The target is the lipopolysaccharide export system protein LptA from Oceanospirillaceae.

Target sequence: MYPQRLTKFFSIQSFHLLTLPALLISSLFASQVSALPTDREEPIYVEADAASIDDAKGITVYTGSVKITQGSMILKGDRVELYRDDAGDINQIISLGKPAHFQQQPQLDQKVTYATGNKLDYTVSSQFLVISDNAKVTQGADSFTGAKINYDMANAKVKAFSDSGSNKRVQMVLQPRSDKKK

Starting minibinder sequence: MYTFRVSFIQINKPEKYTVYVRTKDGKTIKFKVKVSFEQALILALRKLKKLNLEPKEIRIRHGGEIITLPAID

Backbone model:
């Protein structure tokens, strides 16, 4: 921690230059990776027939045609459980239904992603969605199905799995790129 | 467990709430907070636990709207 000595004798270059610019510039360029506006900054709204709060366990449960929205995110289910972390923030949301439903526009320039399955497990901090039991994800003409789908929205990665005892396989329908080549 | 009809409530952004608690033994507790809706309810429950009281009804007011949360069980 120093005064910076950037001190004299050494040529000022250091200082002006100092700007230590090489590393700082690299950091600045890294920070130019701008985050798009995210739904997580919007208010969360809830509709439900009933709610139950257990402060000791950090759980709130909504039941009865539950609908939760936050910006472009819409989550629906027969039962939705919200888990608070140690700071009191909601960090995990589990939705149960037949099926439960999730949708969200991941980026301003992307189409809405739709997901259904009997259980949806969303981790807010990592933007990671696990869809279980008749899982399906669609975006535009692209479609993925399986017994379970892990959707890493932060990294735009989808991984689908078959049930180990199931006769259903993972299926994927991807739109051929209209091949820019034209 | 508290049951209420939820027709459109914002649960995560801090807002000014007035919380009214009526206890099973007839006491009334009132306080004002600027926290999320869920935290306003949690604060009420923590106050009741600290005072060794049981809620009969919790009402949370935001502006001109009041949400009544009768205790069920």
């Amino acid at each position: 921690m120093y005064p910076q000595r950037l001190t004299k004798f050494f040529s000022i270059q250091s200082f002006h230059l100092l700007t230590l610019p090489a590393l700082l510039i690299s950091s600045l360029f890294a920070s130019q990776v701008s985050a798009l506006p995210t739904d997580r900054e919007e208010p969360i709204y809830v509709e439900a027939d009933a709610a139950s709060i257990d402060d000791a366990k950090g759980i709130t449960v909504y039941t009865g045609s539950v609908k939760i929205t936050q910006g472009s995110m819409i989550l629906k289910g027969d039962r939705v459980e919200l888990y608070r972390d140690d700071a009191g923030d909601i960090n995990q949301i589990i939705s149960l239904g037949k099926p439960a439903h999730f949708q969200q526009q991941p980026q301003l320039d992307q189409k809405v992603t739709y997901a259904t399955g009997n259980k949806l497990d969303y981790t807010v901090s990592s933007q990671f969605l696990v869809i279980s039991d008749n899982a399906k994800v669609t975006q535009g003409a692209d479609s993925f199905t399986g017994a379970k789908i892990n959707y890493d929205m932060a990294n735009a990665k989808v991984k689908a799995f078959s049930d180990s005892g199931s006769n259903k396989r993972v299926q994927m329908v991807l739109q051929p790129r209209s091949d820019k080549k034209k | 467990m508290y049951t209420f009809r939820v027709s459109f409530i914002q649960i995560n952004k801090p807002e000014k709430y007035t919380v009214y608690v009526r206890t099973k033994d007839g006491k009334t507790i009132k306080f004002k907070v600027k926290v999320s809706f869920e935290q306003a309810l949690i604060l009420a429950l923590r106050k009741l636990k600290k005072l060794n009281l049981e809620p009969k009804e919790i009402r949370i007011r935001h502006g001109g709207e009041i949400i009544t949360l009768p205790a069920i069980d």

Every structure and outcome here is a computed prediction, not a laboratory measurement.

Round 1. What does Y2L+N12V do to the starting binder?

Prediction: The pair is predicted to be deleterious. Beforehand, binder Tyr2 grazes target Ala51 and Ser52, while binder Asn12 rests against target Pro43 and Ile44 and hydrogen-bonds to the Ile44 backbone. The variant cannot be placed reliably on the target, and neither mutation can be blamed alone.

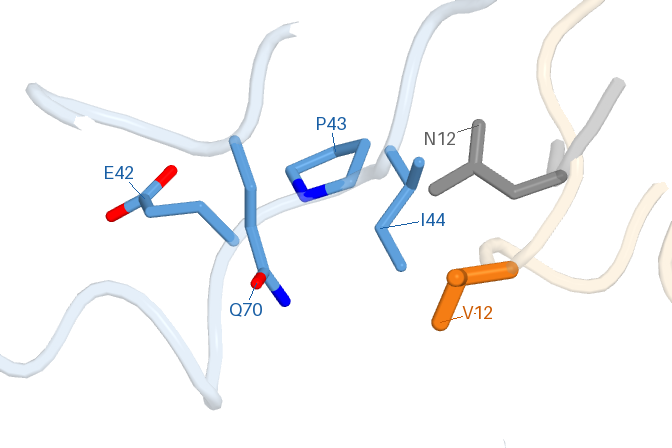
N12V is shown with the old side chain in gray, the new in orange, and target Glu42, Pro43, Ile44 and Gln70 in blue. In every panel, a dashed line is a polar contact in that particular model; the text counts only contacts that most of the models share.

Round 2. How does the starting binder respond to N12M?

Prediction: The effect is predicted to be neutral, so the starting design stays. In this binder loop, Met12 only brushes target Pro43 and Ile44 and loses asparagine's hydrogen bond, which suggests that the bond is dispensable.

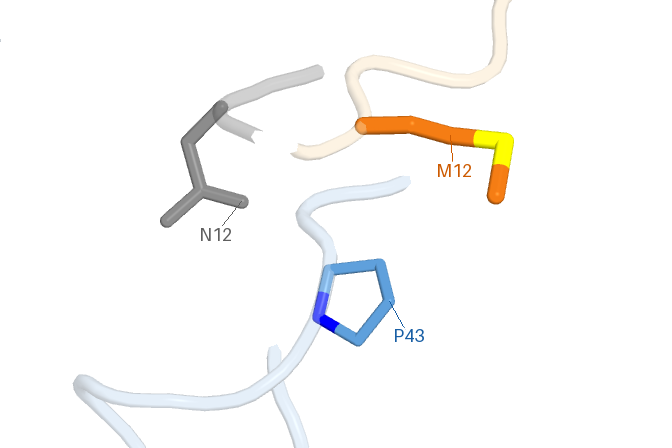
N12M is overlaid near target Pro43.

Round 3. What follows from Y2V, in the binder's first strand?

Prediction: It is predicted to be deleterious. No dependable binding arrangement emerges, and the light contact of binder Tyr2 with target Ala51 and Ser52 does little to explain why.

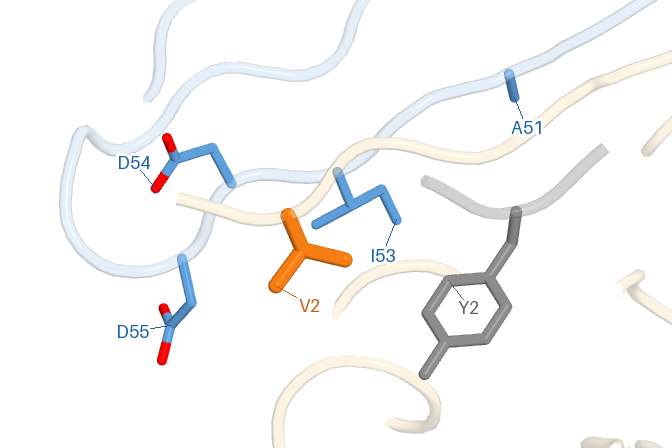
Y2V is laid onto the earlier complex beside target Ala51, Ile53, Asp54 and Asp55.

Round 4. How does F8R+Q10K, in the binder's second strand, compare with the start?

Prediction: The pair is predicted to be strongly beneficial and gives the best design so far. Binder Arg8 keeps phenylalanine's contact with target Tyr45 and adds a salt bridge to target Glu47. Binder Lys10, like the glutamine it replaces, lies against target Pro43 and Tyr45. Long, positive side chains plausibly suit this aromatic and acidic surface, though the two contributions cannot be separated.

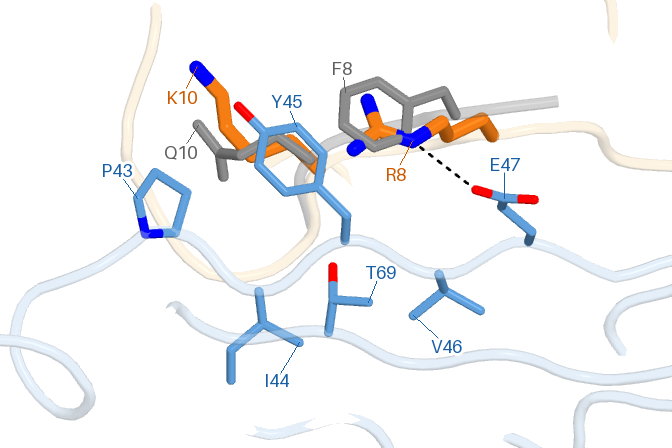
F8R+Q10K appears alongside target Pro43, Tyr45 and Glu47.

Round 5. With that pair in place, what does Q39M do in the binder's helix?

Prediction: This mutation is predicted to be beneficial and is carried forward. Binder Gln39 skims target Gly88, whereas Met39 skims target Arg84. Binder Asn12 also gains a hydrogen bond to the backbone of target Glu42, but these small changes leave the cause uncertain.

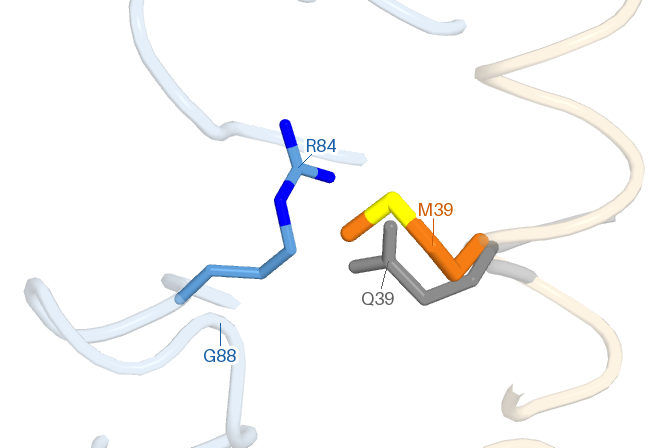
Q39M is shown near target Arg84 and Gly88.

Round 6. What happens when K13M is added to the best design so far?

Prediction: The change is predicted to be strongly deleterious. Binder Lys13, in a loop, hydrogen-bonds to the backbone of target Glu41 and lies against Glu42 and Pro43, while the variant has no reliable placement. Losing a positive hydrogen-bond donor beside this acidic stretch may be responsible.

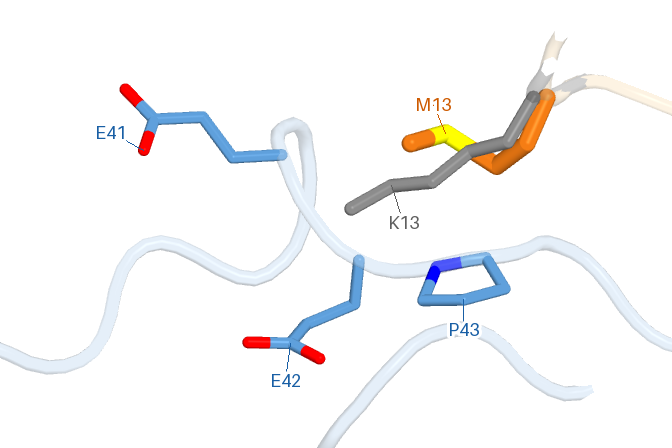
K13M appears with target Glu41, Glu42 and Pro43.

Round 7. How does the same design fare with F4T+E38M?

Prediction: Together they are predicted to be strongly deleterious. Binder Phe4 pairs its backbone with target Ala51 and leans on Ile53. From the helix, binder Glu38 hydrogen-bonds to target Thr60 and forms a salt bridge with Arg84. The variant cannot be positioned with confidence, and the lost ring, the lost charge or both could be the cause.

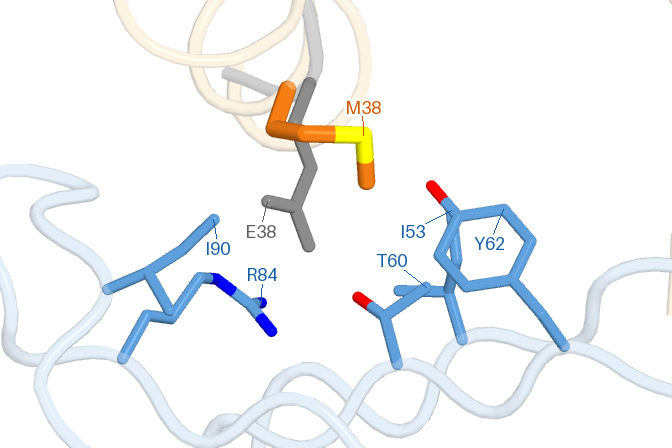
E38M is shown among target Ile53, Thr60, Tyr62, Arg84 and Ile90.

Round 8. What about E38L by itself?

Prediction: Leucine is predicted to be strongly deleterious. Binder Leu38 loses the salt bridge to target Arg84 and only grazes Thr60. The binder shifts, and its Ser7 loses a backbone hydrogen bond with target Ala48, suggesting that the glutamate helps anchor the whole arrangement.

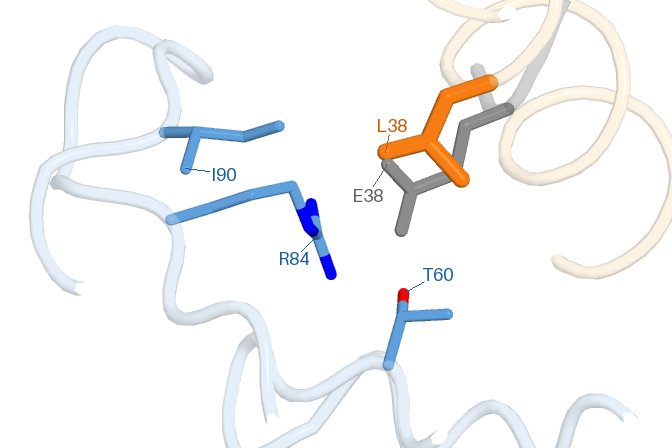
E38L appears beside target Thr60, Arg84 and Ile90.

Round 9. What is the effect of L41V, further along the binder's helix?

Prediction: It is predicted to be neutral and is not kept. Leucine and valine both sit against target Ile53, so a smaller hydrophobic side chain seems sufficient here.

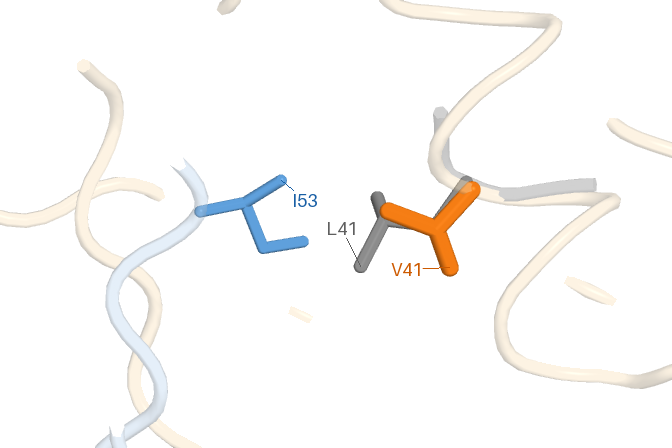
L41V is shown with target Ile53.

Round 10. How does I67T, in the binder's sixth strand, affect the design?

Prediction: Threonine is predicted to be beneficial and joins F8R+Q10K+Q39M in the best design so far. Neither residue at binder position 67 touches the target consistently, so the contacts do not explain the gain. Elsewhere, binder Arg8 even loses its salt bridge to target Glu47, and binder Ile11 its contact with target Val46.

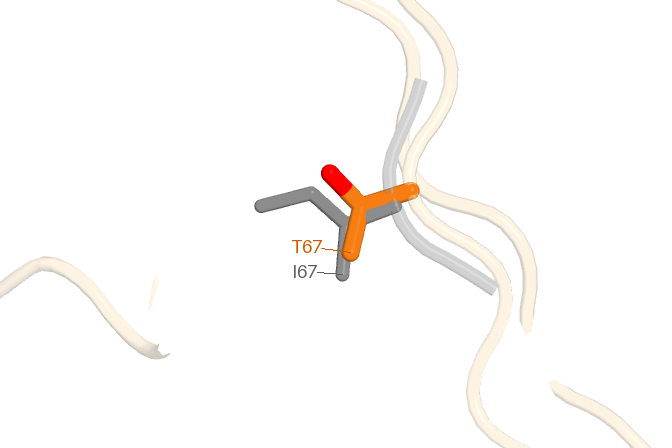
I67T is shown with no target residue close enough to draw.

Round 11. On this updated design, what does N12I do?

Prediction: The mutation is predicted to be strongly deleterious. Binder Asn12 rests on target Pro43, but Ile12 makes no lasting contact, and binder Met1 and Thr3 no longer lie against target Ser52. Since methionine is tolerated in round 2 and valine belongs to a deleterious pair in round 1, this loop may dislike branching close to the backbone.

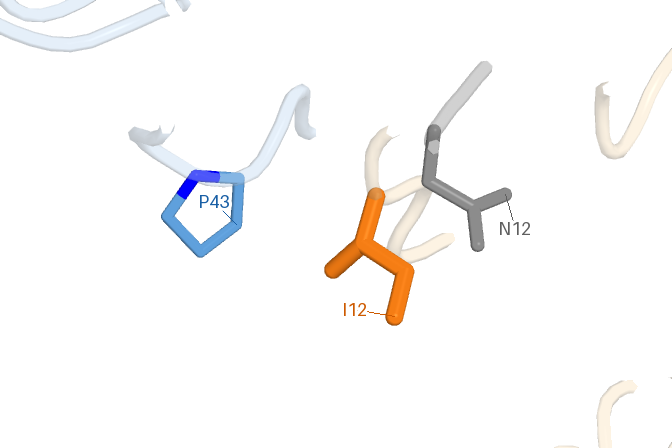
N12I appears near target Pro43.

Round 12. What results from F4L+I11W, in the binder's first two strands?

Prediction: This combination is predicted to be strongly deleterious. Both positions keep their backbone hydrogen bonds, but binder Leu4 loses phenylalanine's contact with target Ile53. Binder Trp11 still meets target Ile44 and trades Ile90 for Val46. Hydrophobic fit may suffer at either site or both.

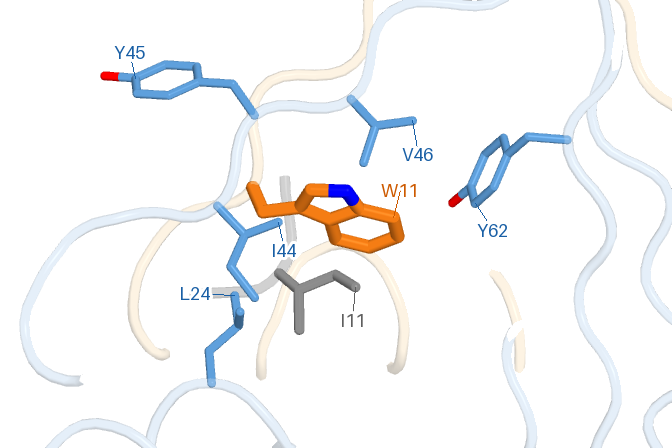
I11W is overlaid near target Leu24, Ile44, Val46 and Tyr62.

Round 13. How does the best design so far respond to E38Y?

Prediction: Tyrosine is predicted to be strongly deleterious. Binder Tyr38 lies against target Arg84 and hydrogen-bonds to it, in place of glutamate's salt bridge. An uncharged partner for this arginine appears to be a poor substitute.

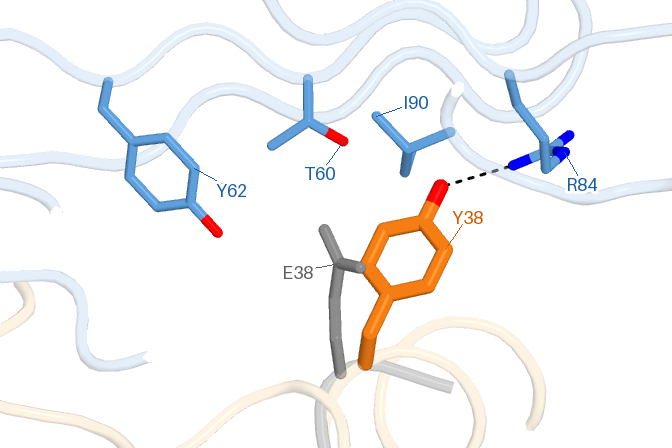
E38Y is shown among target Thr60, Tyr62, Arg84 and Ile90.

Round 14. What does E38R do at the same position?

Prediction: It is predicted to be strongly deleterious. Binder Arg38 reaches target Ile90, but replaces the salt bridge with a positive charge near target Arg84, where repulsion is likely. The backbone bond between binder Ser7 and target Ala48 also disappears.

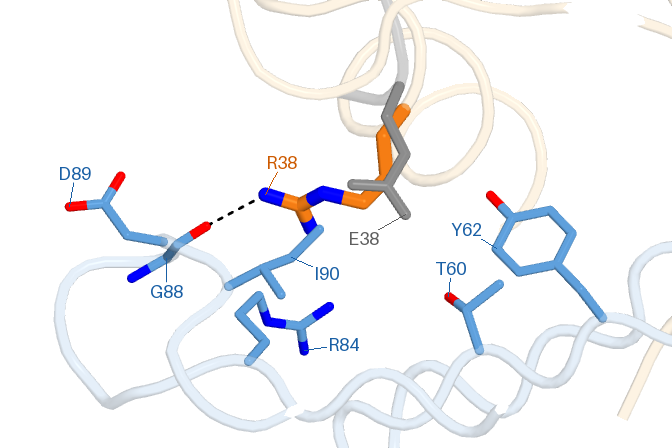
E38R appears with target Thr60, Tyr62, Arg84, Asp89 and Ile90.

Round 15. How does I42K+L45M, in the binder's helix, fare?

Prediction: The pair is predicted to be strongly deleterious. Binder Ile42 rests against target Arg84, whereas Lys42 brings a like charge close to it. Binder Met45 keeps leucine's contact with target Ile53, while the binder's first strand loses contacts with target Ser52 and Ile53. Repulsion is a plausible cause, although neither mutation is tested alone.

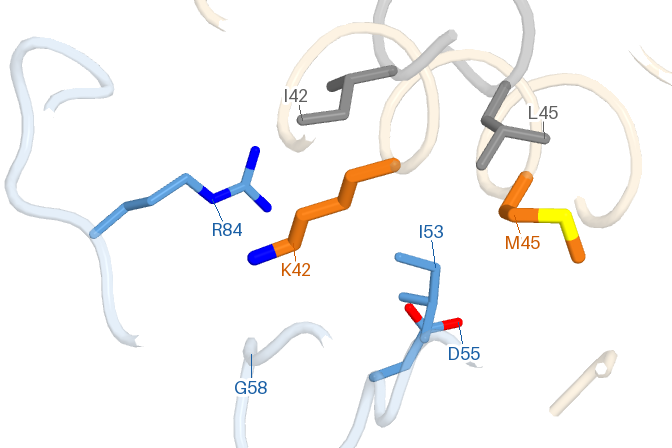
I42K+L45M is shown beside target Ile53, Asp55 and Arg84.

Round 16. What is the outcome of I9V+E38H?

Prediction: These mutations are predicted to be deleterious together. Binder Val9 keeps the backbone bond to target Val46 but loses isoleucine's contact with target Tyr62. Binder His38 meets target Ile90 and lacks the salt bridge to Arg84. Either loss could contribute.

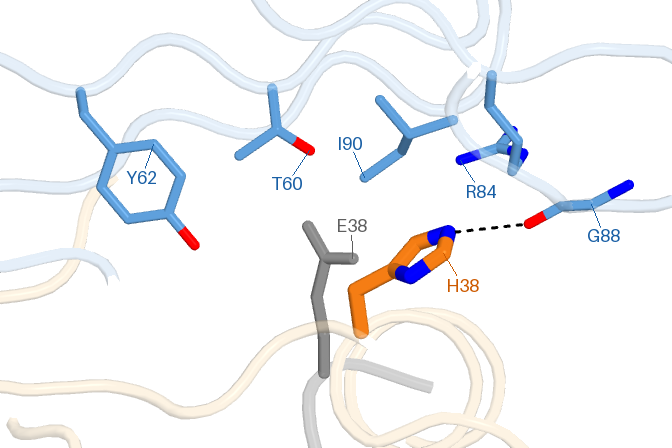
E38H appears among target Thr60, Tyr62, Arg84 and Ile90.

Round 17. What happens with I11L, in the binder's second strand?

Prediction: The swap is predicted to be deleterious and is not kept. Binder Leu11 retains the backbone bond and packing with target Ile44, but touches Val46 instead of Ile90. Tryptophan makes the same exchange in round 12, suggesting that shape matters here as well as hydrophobicity.

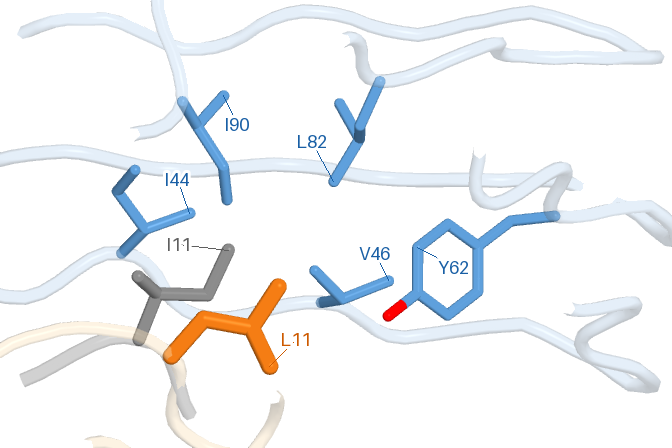
I11L is shown with target Ile44, Val46, Tyr62, Leu82 and Ile90.

The best design overall is that of round 10, carrying F8R+Q10K+Q39M+I67T. It is predicted to be far better than the start, and its interface is modelled with confidence.

Final sequence: MYTFRVSRIKINKPEKYTVYVRTKDGKTIKFKVKVSFEMALILALRKLKKLNLEPKEIRIRHGGEITTLPAID

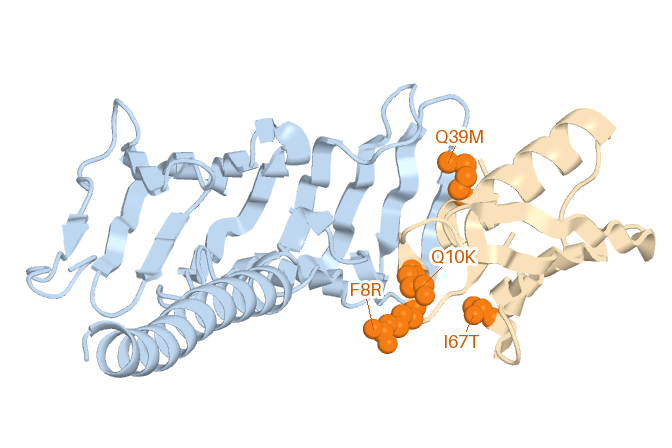
The final complex shows the target in pale blue and the binder in pale orange, with the side chains of F8R+Q10K+Q39M+I67T as orange spheres.

Against LptA, the predictions favor a binder that pairs its backbone with the target from Ile44 to Ile53, here through binder Tyr2, Phe4, Val6, Ser7, Ile9 and Ile11. Long, positive side chains at binder positions 8 and 10 are favored as a pair over target Tyr45. The salt bridge to target Glu47 seems not to be decisive, since the best design lacks it and several poorer ones have it. Binder position 11 does best with isoleucine against target Ile44 and Ile90. Binder Tyr2 and Lys13 are worth keeping, as are Phe4 and Ile9, though the evidence for the latter two comes only from paired mutations.

On the binder's helix, the clearest preference is for negatively charged Glu38 opposite target Arg84. Around it, hydrophobic binder residues 41 and 45 cover target Ile53, binder Ile42 lies against target Arg84, and binder Arg46, which is never varied, forms a salt bridge with target Asp55. Binder Met39 and Thr67 are also favored, for reasons the contacts leave open. The predictions argue against removing the charge at binder position 38, placing positive side chains near target Arg84, reshaping binder Ile11, or putting a beta-branched residue at binder position 12.